# Designing a nanobody against a staphylococcal metal-dependent regulator

The target is a metal-dependent transcriptional regulator from Staphylococcus, possibly a single domain of it.

Target sequence: MITDAQKKYLKIIFQLGGDIELVSNKMLSKKLGAAPPSISQMLDRLTEAGFVKSEHYRGVMLTKKGLTGSVAKSEKI

Starting nanobody, numbered sequentially like the target: QVQLVESGGGSAQPGGSLRLSCAVSGSTSSIFAMGWFRQAPGKQRELVARIILGGNSINYADSVKGRFTISRDNGWNTVYLQSNSLKPEDSAVYYCNVVLADDDDDDANYYWGQGTQVTVSS

Computed backbone of the complex, before any changes:
Amino acid sequence: MITDAQKKYLKIIFQLGGDIELVSNKMLSKKLGAAPPSISQMLDRLTEAGFVKSEHYRGVMLTKKGLTGSVAKSEKI
Amino acid sequence: QVQLVESGGGSAQPGGSLRLSCAVSGSTSSIFAMGWFRQAPGKQRELVARIILGGNSINYADSVKGRFTISRDNGWNTVYLQSNSLKPEDSAVYYCNVVLADDDDDDANYYWGQGTQVTVSS
């Protein structure tokens, strides 16, 4: 199942238009107020879980799985 | 399903204003997000502004912050884009986008308007 932290990131990526265009680590850092290493670590986890796809150090986009997770209302957890 | 009707595009002088409207009809209880994207010739479609329902989160592209305002009408499921201080680089086809999600939905459903041209002359 998707964690609350993962869902938060996916929702922010979606808010920034990450279903249509690349979202950079800089954009995420500004929106979340988190340091770049923390952003990179979470994006690596999201990539490994198949929620995002990394694009040559330019940023990430949501995969179909990531998009579903970003728009899902509530898991019953 | 939803249907989208865009209006309000046209020509403006630099520094002018336009107000875009997107009326959404149909099964509107499932709407998760509403927004505006734009595409200029030779460029990729880019986010202009997006509002996520439920949490009332609003995001603007950096290029339009302080100049454009997205809003919605609570009673009619209409999303607006008030576009002030227009610049020639704002010239593009503007597309309304609606994303639907259900409680059970494993997929998001996307709906796009036909697009409305905004032209800002020099």

All structures and binding effects described here are predicted by computation, and none is measured.

## The CDR3 loop and the helix around target K64

The first variant, D107E in CDR3, leaves computed binding essentially unchanged. Binder D107 forms a salt bridge with target K64, whereas the longer glutamate only grazes K64 and T68. The charge is preserved, and losing the close pairing has no evident cost. The starting design remains the reference, the best design so far and the parent of the next variant.

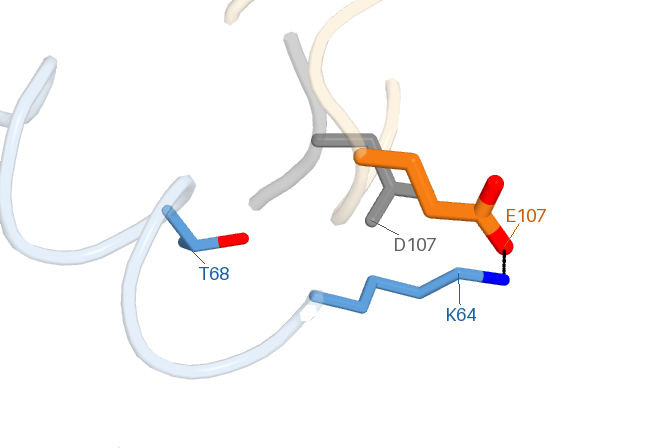
D107E beside target K64 and T68, with the old side chain gray, the new one orange and target residues blue. Throughout, dashed lines are the polar contacts of just the one model drawn; only those that persist from model to model count as bonds in the text.

D106L also performs on a par with the reference in silico. The aspartate has no persistent partner, while leucine rests against target A72. Elsewhere, binder N59 loses its hydrogen bond to the backbone of target Q15, so a gain and a loss may cancel. The mutation is not kept.

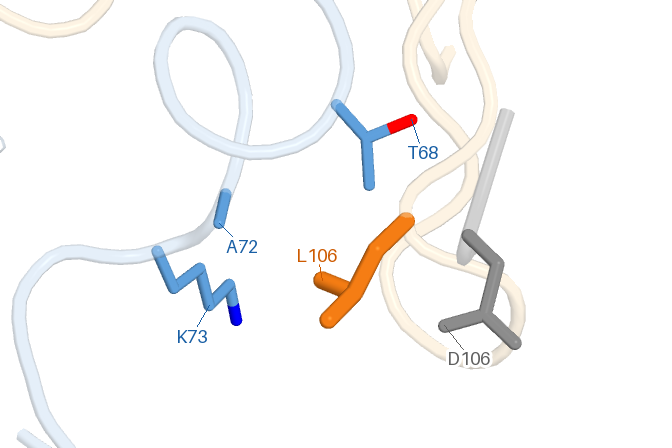
D106L with target T68, A72 and K73.

With A101L, predicted affinity is lower. The CDR3 alanine lies against target V71, and the leucine variant cannot be placed on the target with confidence. A plausible reading is that this spot has room for a methyl group but not for a larger, branched chain.

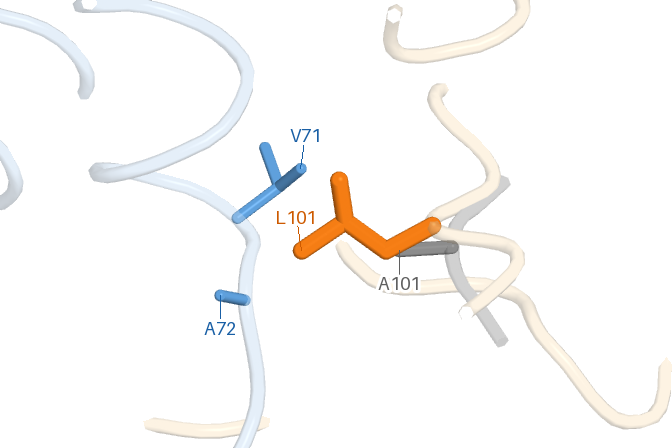
A101L laid onto the reference pose, with target V71 and A72.

A108F+N109S outperforms the reference in silico and takes its place. Binder A108 touches only target L67, but phenylalanine spreads across L67, T68 and V71. Position 109 has no lasting contact as either residue. Binder S57 also gains a hydrogen bond to target Q15, while binder A101 leaves V71. Covering a largely nonpolar patch with an aromatic ring is a likely benefit, although the two mutations are not tested separately.

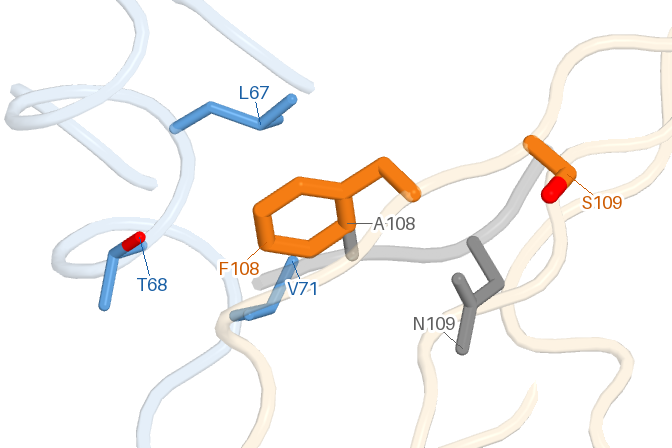
A108F+N109S with target L67, T68 and V71.

## Around target F14 and the D19 loop

F32I, in CDR1, is predicted to bind more tightly and becomes the reference. Phenylalanine contacts target F14 and V71, whereas isoleucine keeps only F14. Meanwhile, binder F108 extends its contacts to target K64. The smaller side chain may let CDR3 settle better against the helix, which would explain how giving up a contact can help.

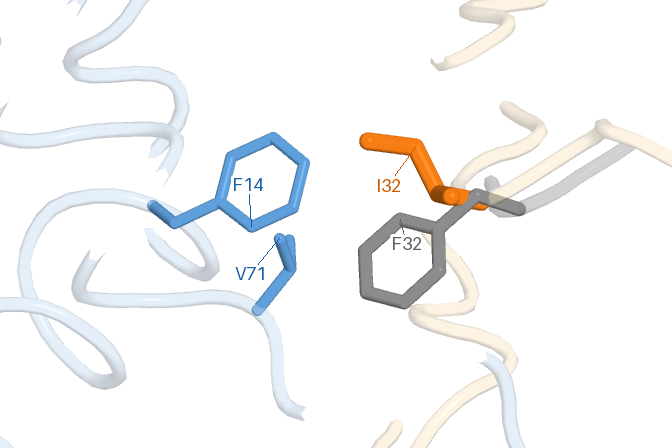
F32I with target F14 and V71.

For S30N+V99R, computed binding goes down. Position 30 in CDR1 stays clear of the target. In CDR3, V99 only brushes target D19, while arginine lies against F14, D19 and L67, forming both a salt bridge and a backbone hydrogen bond with D19. However, three established interactions disappear: binder N59 with the target Q15 backbone, binder D107 with target K64, and binder Y110 with target D19. The arginine seems to win its contacts at the expense of others, and the pair is discarded.

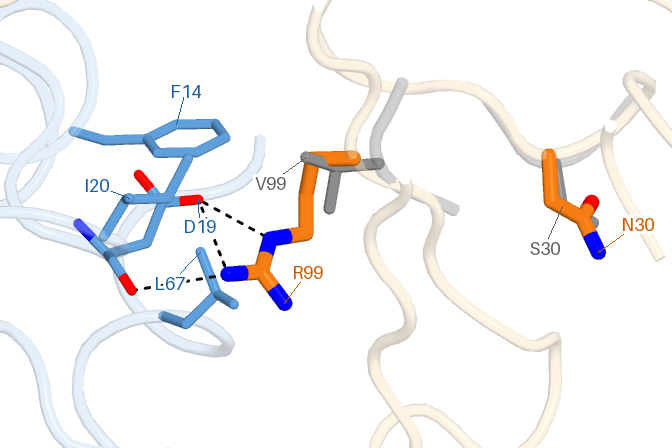
S30N+V99R with target F14, D19, I20 and L67.

I32V+Y110F underperforms the reference in silico by a wide margin. Valine at 32 trades target F14 for V71. Phenylalanine at 110, in CDR3, still sits against target D19 and I20 and adds L67, but it lacks the hydroxyl with which tyrosine hydrogen-bonds to D19. Binder D106 gains contact with target T68, while binder D105 loses its backbone hydrogen bond to T68 and binder F108 withdraws from target K64. Leaving a covered carboxylate with one fewer partner could be costly, but this variant alone cannot apportion the loss.

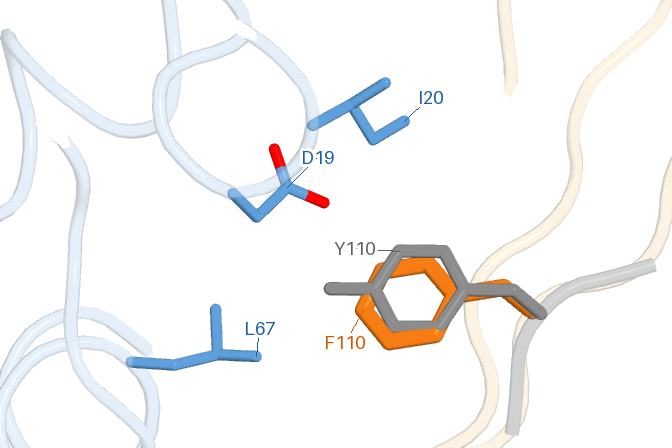
Y110F with target D19, I20 and L67.

I32V+D105E is level with the reference by the score and is not adopted. Valine again shifts from target F14 to V71. In CDR3, D105 hydrogen-bonds through its backbone to target T68, whereas glutamate makes no stable contact. Since I32V is tolerated here, Y110F is the likelier cause of the preceding loss.

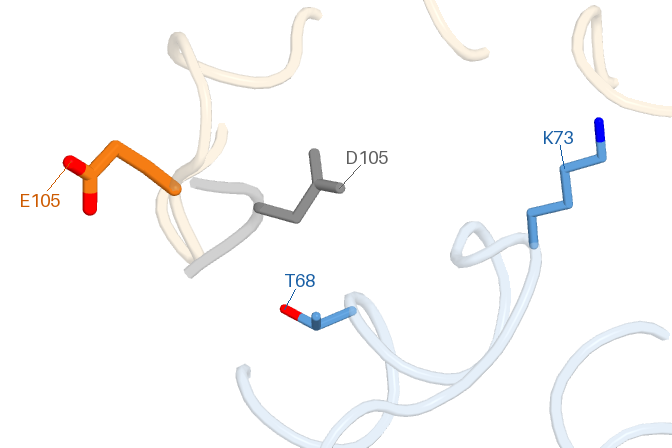
D105E with target T68 and K73.

## The rim of the interface

G55Y, in CDR2, leaves predicted affinity about where it was. Glycine makes no regular contact, while the tyrosine lies against target K11, and the backbone hydrogen bond from binder D105 to target T68 is lost. Extra contact with a flexible lysine at the edge apparently offers little net benefit, and glycine stays.

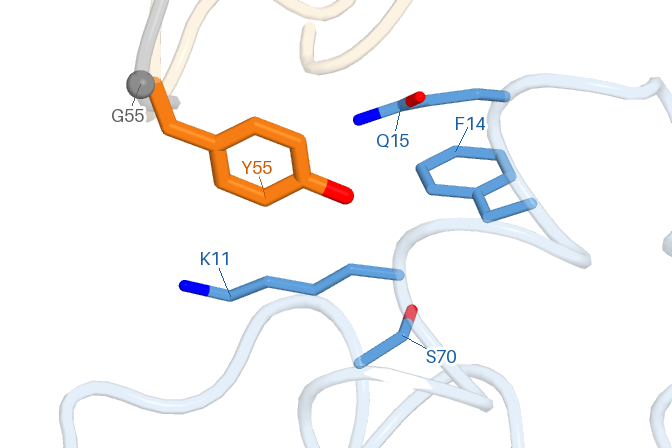
G55Y with target K11, F14, Q15 and S70.

D106L+D107E is superior by the score and becomes the reference. Position 106 only skims target K64 and T68 as either residue, and position 107 holds its salt bridge to K64 as either acid. These contacts do not explain the gain, although removing one charge from a run of aspartates might ease repulsion within CDR3. Each mutation alone is neutral in the starting design, so the benefit appears to depend on their combination or on the mutations acquired since.

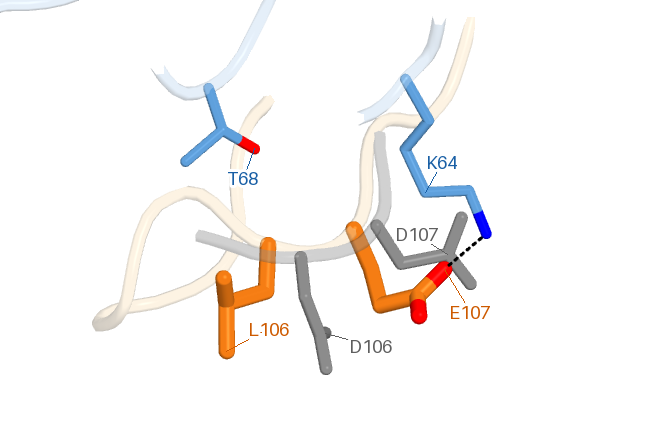
D106L+D107E with target K64 and T68.

## CDR3 contacts with target D19 and K64

N97S+Y110W is predicted to bind much more weakly. Position 97, at the base of CDR3, is marginally in touch with target I20 before and after. Tryptophan at 110 retains the hydrogen bond to target D19 and the contacts with D19 and I20, and adds L67. Binder F37 also reaches target E21. Nothing here accounts for so large a drop. If position 110 is responsible, hydrogen bonding alone is not enough, and the size and geometry of tyrosine may matter too.

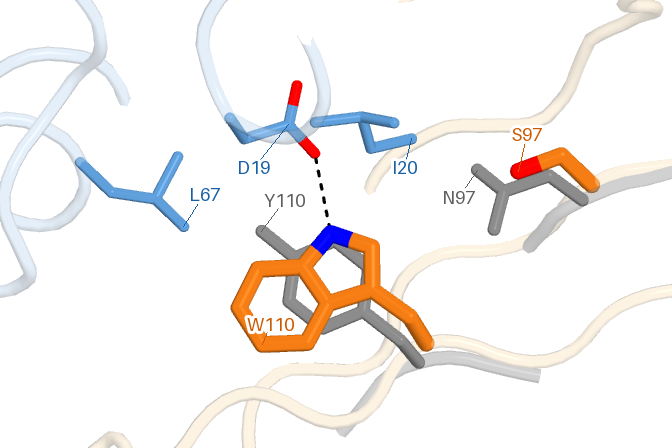
N97S+Y110W with target D19, I20 and L67.

D104R+E107Q is inferior to the reference by the score. Position 104 has no settled partner as either residue. At 107, the neutral amide reduces the salt bridge with target K64 to a hydrogen bond. Binder L106 gains contact with target T68, while binder D105 lets go of T68 and V71. Both mutations make CDR3 less negative, which probably suits this lysine-bearing surface less well.

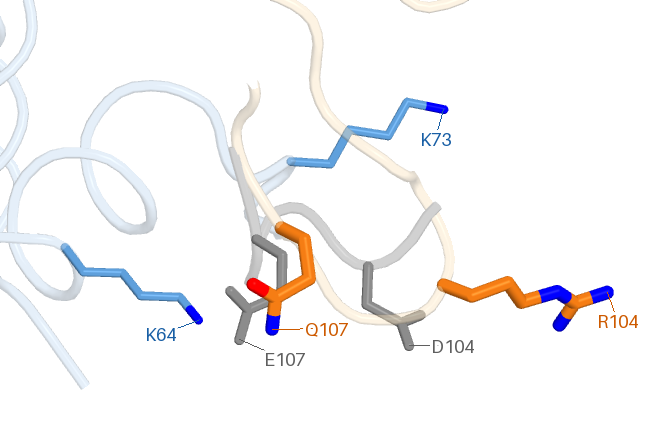
D104R+E107Q with target K64 and K73.

## CDR contacts at target F14, Q15 and the K64 helix

With I52R+N59D, both in CDR2, computed binding goes down sharply. In the reference, binder I52 rests on target F14 and Q15, while binder N59 lies against Q15 and hydrogen-bonds to its backbone and to target K31. The variant yields no reliable pose. Arginine would put a charge on the F14 ring, and aspartate cannot donate a hydrogen bond to a backbone carbonyl, so either mutation could be responsible.

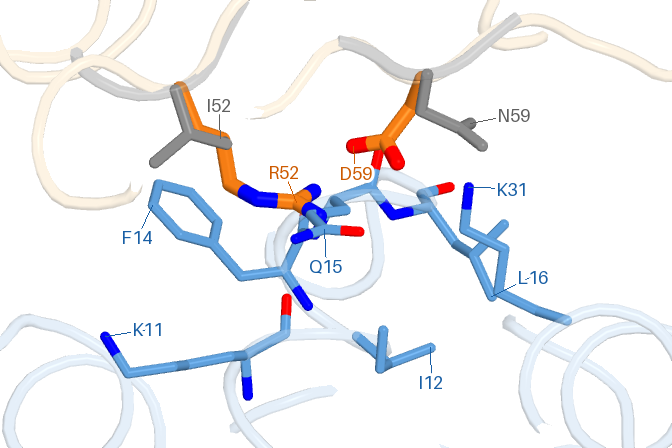
I52R+N59D laid onto the reference pose, with target K11, I12, F14, Q15, L16 and K31.

E107I alone gives a much lower predicted affinity. The salt bridge to target K64 vanishes, the nanobody adopts a different pose, and isoleucine makes only glancing contact with target G66 and T68. Together with the aspartate, glutamate and glutamine results, this suggests that an acidic side chain here helps to orient the binder.

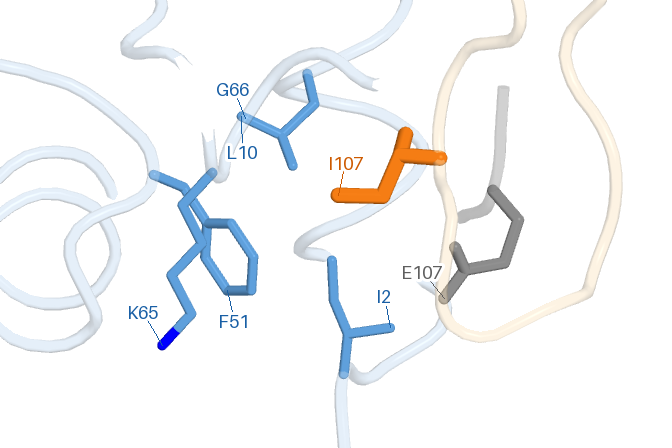
E107I with the earlier binder laid onto the new pose, showing target I2, L10, F51, K65 and G66.

A33W+D104Q strongly underperforms in silico. Binder A33, in CDR1, sits directly against target F14, whereas binder D104 has no steady partner. No trustworthy pose emerges for the variant. Crowding by tryptophan in a space occupied by a methyl group is the simplest interpretation, though an effect of D104Q is not excluded.

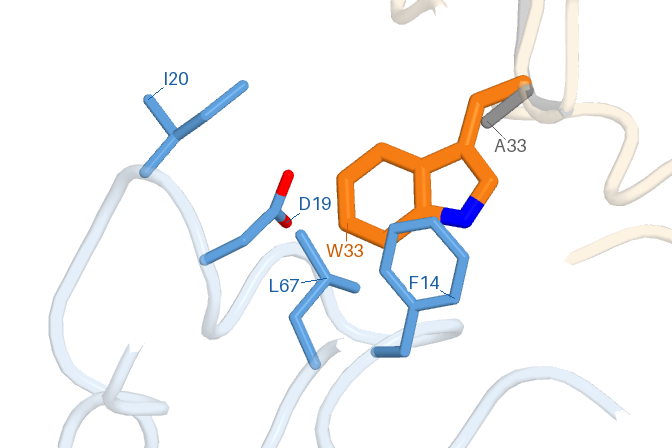
A33W laid onto the reference pose, with target F14, D19, I20 and L67.

N59R+Y110W is far inferior by the score. It replaces the asparagine that hydrogen-bonds to target Q15 and K31 along with the tyrosine that hydrogen-bonds to target D19, and its placement on the target is too uncertain to read contacts from. Arginine near K31 may be repelled, and Y110W has already appeared in a poor variant, but neither effect is isolated.

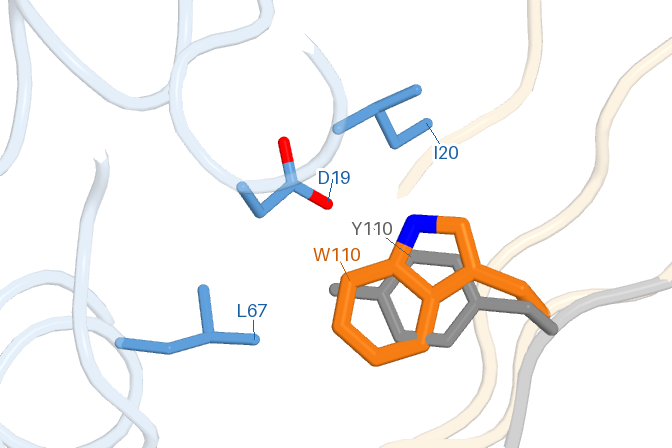
Y110W laid onto the reference pose, with target D19, I20 and L67.

D103P+F108I is predicted to bind far more weakly than the reference. Position 103 in CDR3 stays off the target, while isoleucine at 108 keeps only L67 of the target's K64, L67 and T68. Binder I32 picks up target V71 and binder L106 picks up T68, but binder D105 loses both. The reduced coverage is consistent with a preference for a broad ring at 108, although proline may also distort the loop.

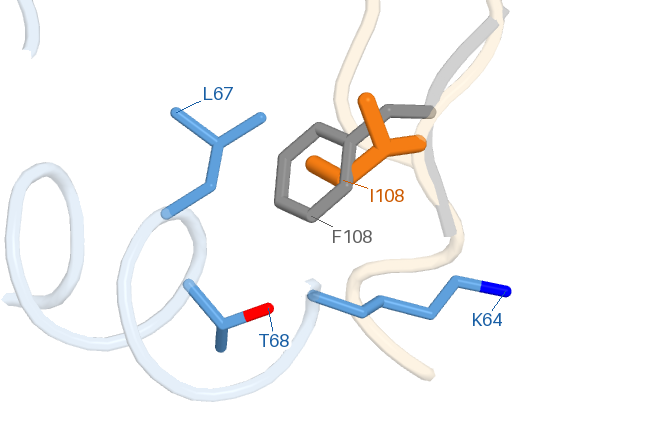
F108I with target K64, L67 and T68.

## What the target wants from a binder

The best design carries F32I+D106L+D107E+A108F+N109S. Its predicted affinity is much higher than that of the starting nanobody, and its interface is modelled with moderate confidence.

Final sequence: QVQLVESGGGSAQPGGSLRLSCAVSGSTSSIIAMGWFRQAPGKQRELVARIILGGNSINYADSVKGRFTISRDNGWNTVYLQSNSLKPEDSAVYYCNVVLADDDDLEFSYYWGQGTQVTVSS

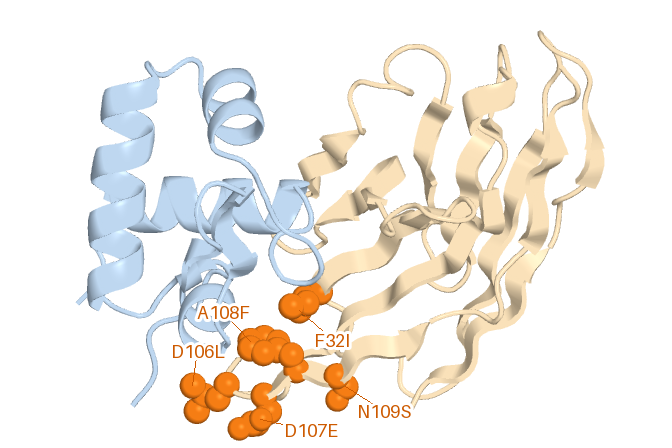
The final complex, with the target pale blue, the binder pale orange and side chains that differ from the start as orange spheres.

Around target F14, the predictions favor compact nonpolar binder side chains: isoleucine at 32 and 52, and alanine at 33. Along the target's K64 helix, they favor phenylalanine at 108 covering L67 and T68, and an acid at 107 facing K64, best as glutamate alongside leucine at 106. Target D19 is best served by binder Y110, while binder N59 supplies hydrogen bonds to target Q15 and K31.

Several binder contacts are never tested by mutation. R50 pairs with target D19 and hydrogen-bonds to the F14 backbone, and S57 hydrogen-bonds to target Q15. In the framework, F37 and W112 cover target I20, L47 meets target L16, and R45 and D62 form salt bridges with target E21 and K30, respectively.

The predictions argue most directly against leucine at binder position 101 and isoleucine at 107. Evidence from paired mutations also discourages bulk at 33, arginine at 99, new charges at 52 or 59, a smaller residue at 108 and replacement of Y110. Additional contacts are favored only when they fit alongside the interactions already in place.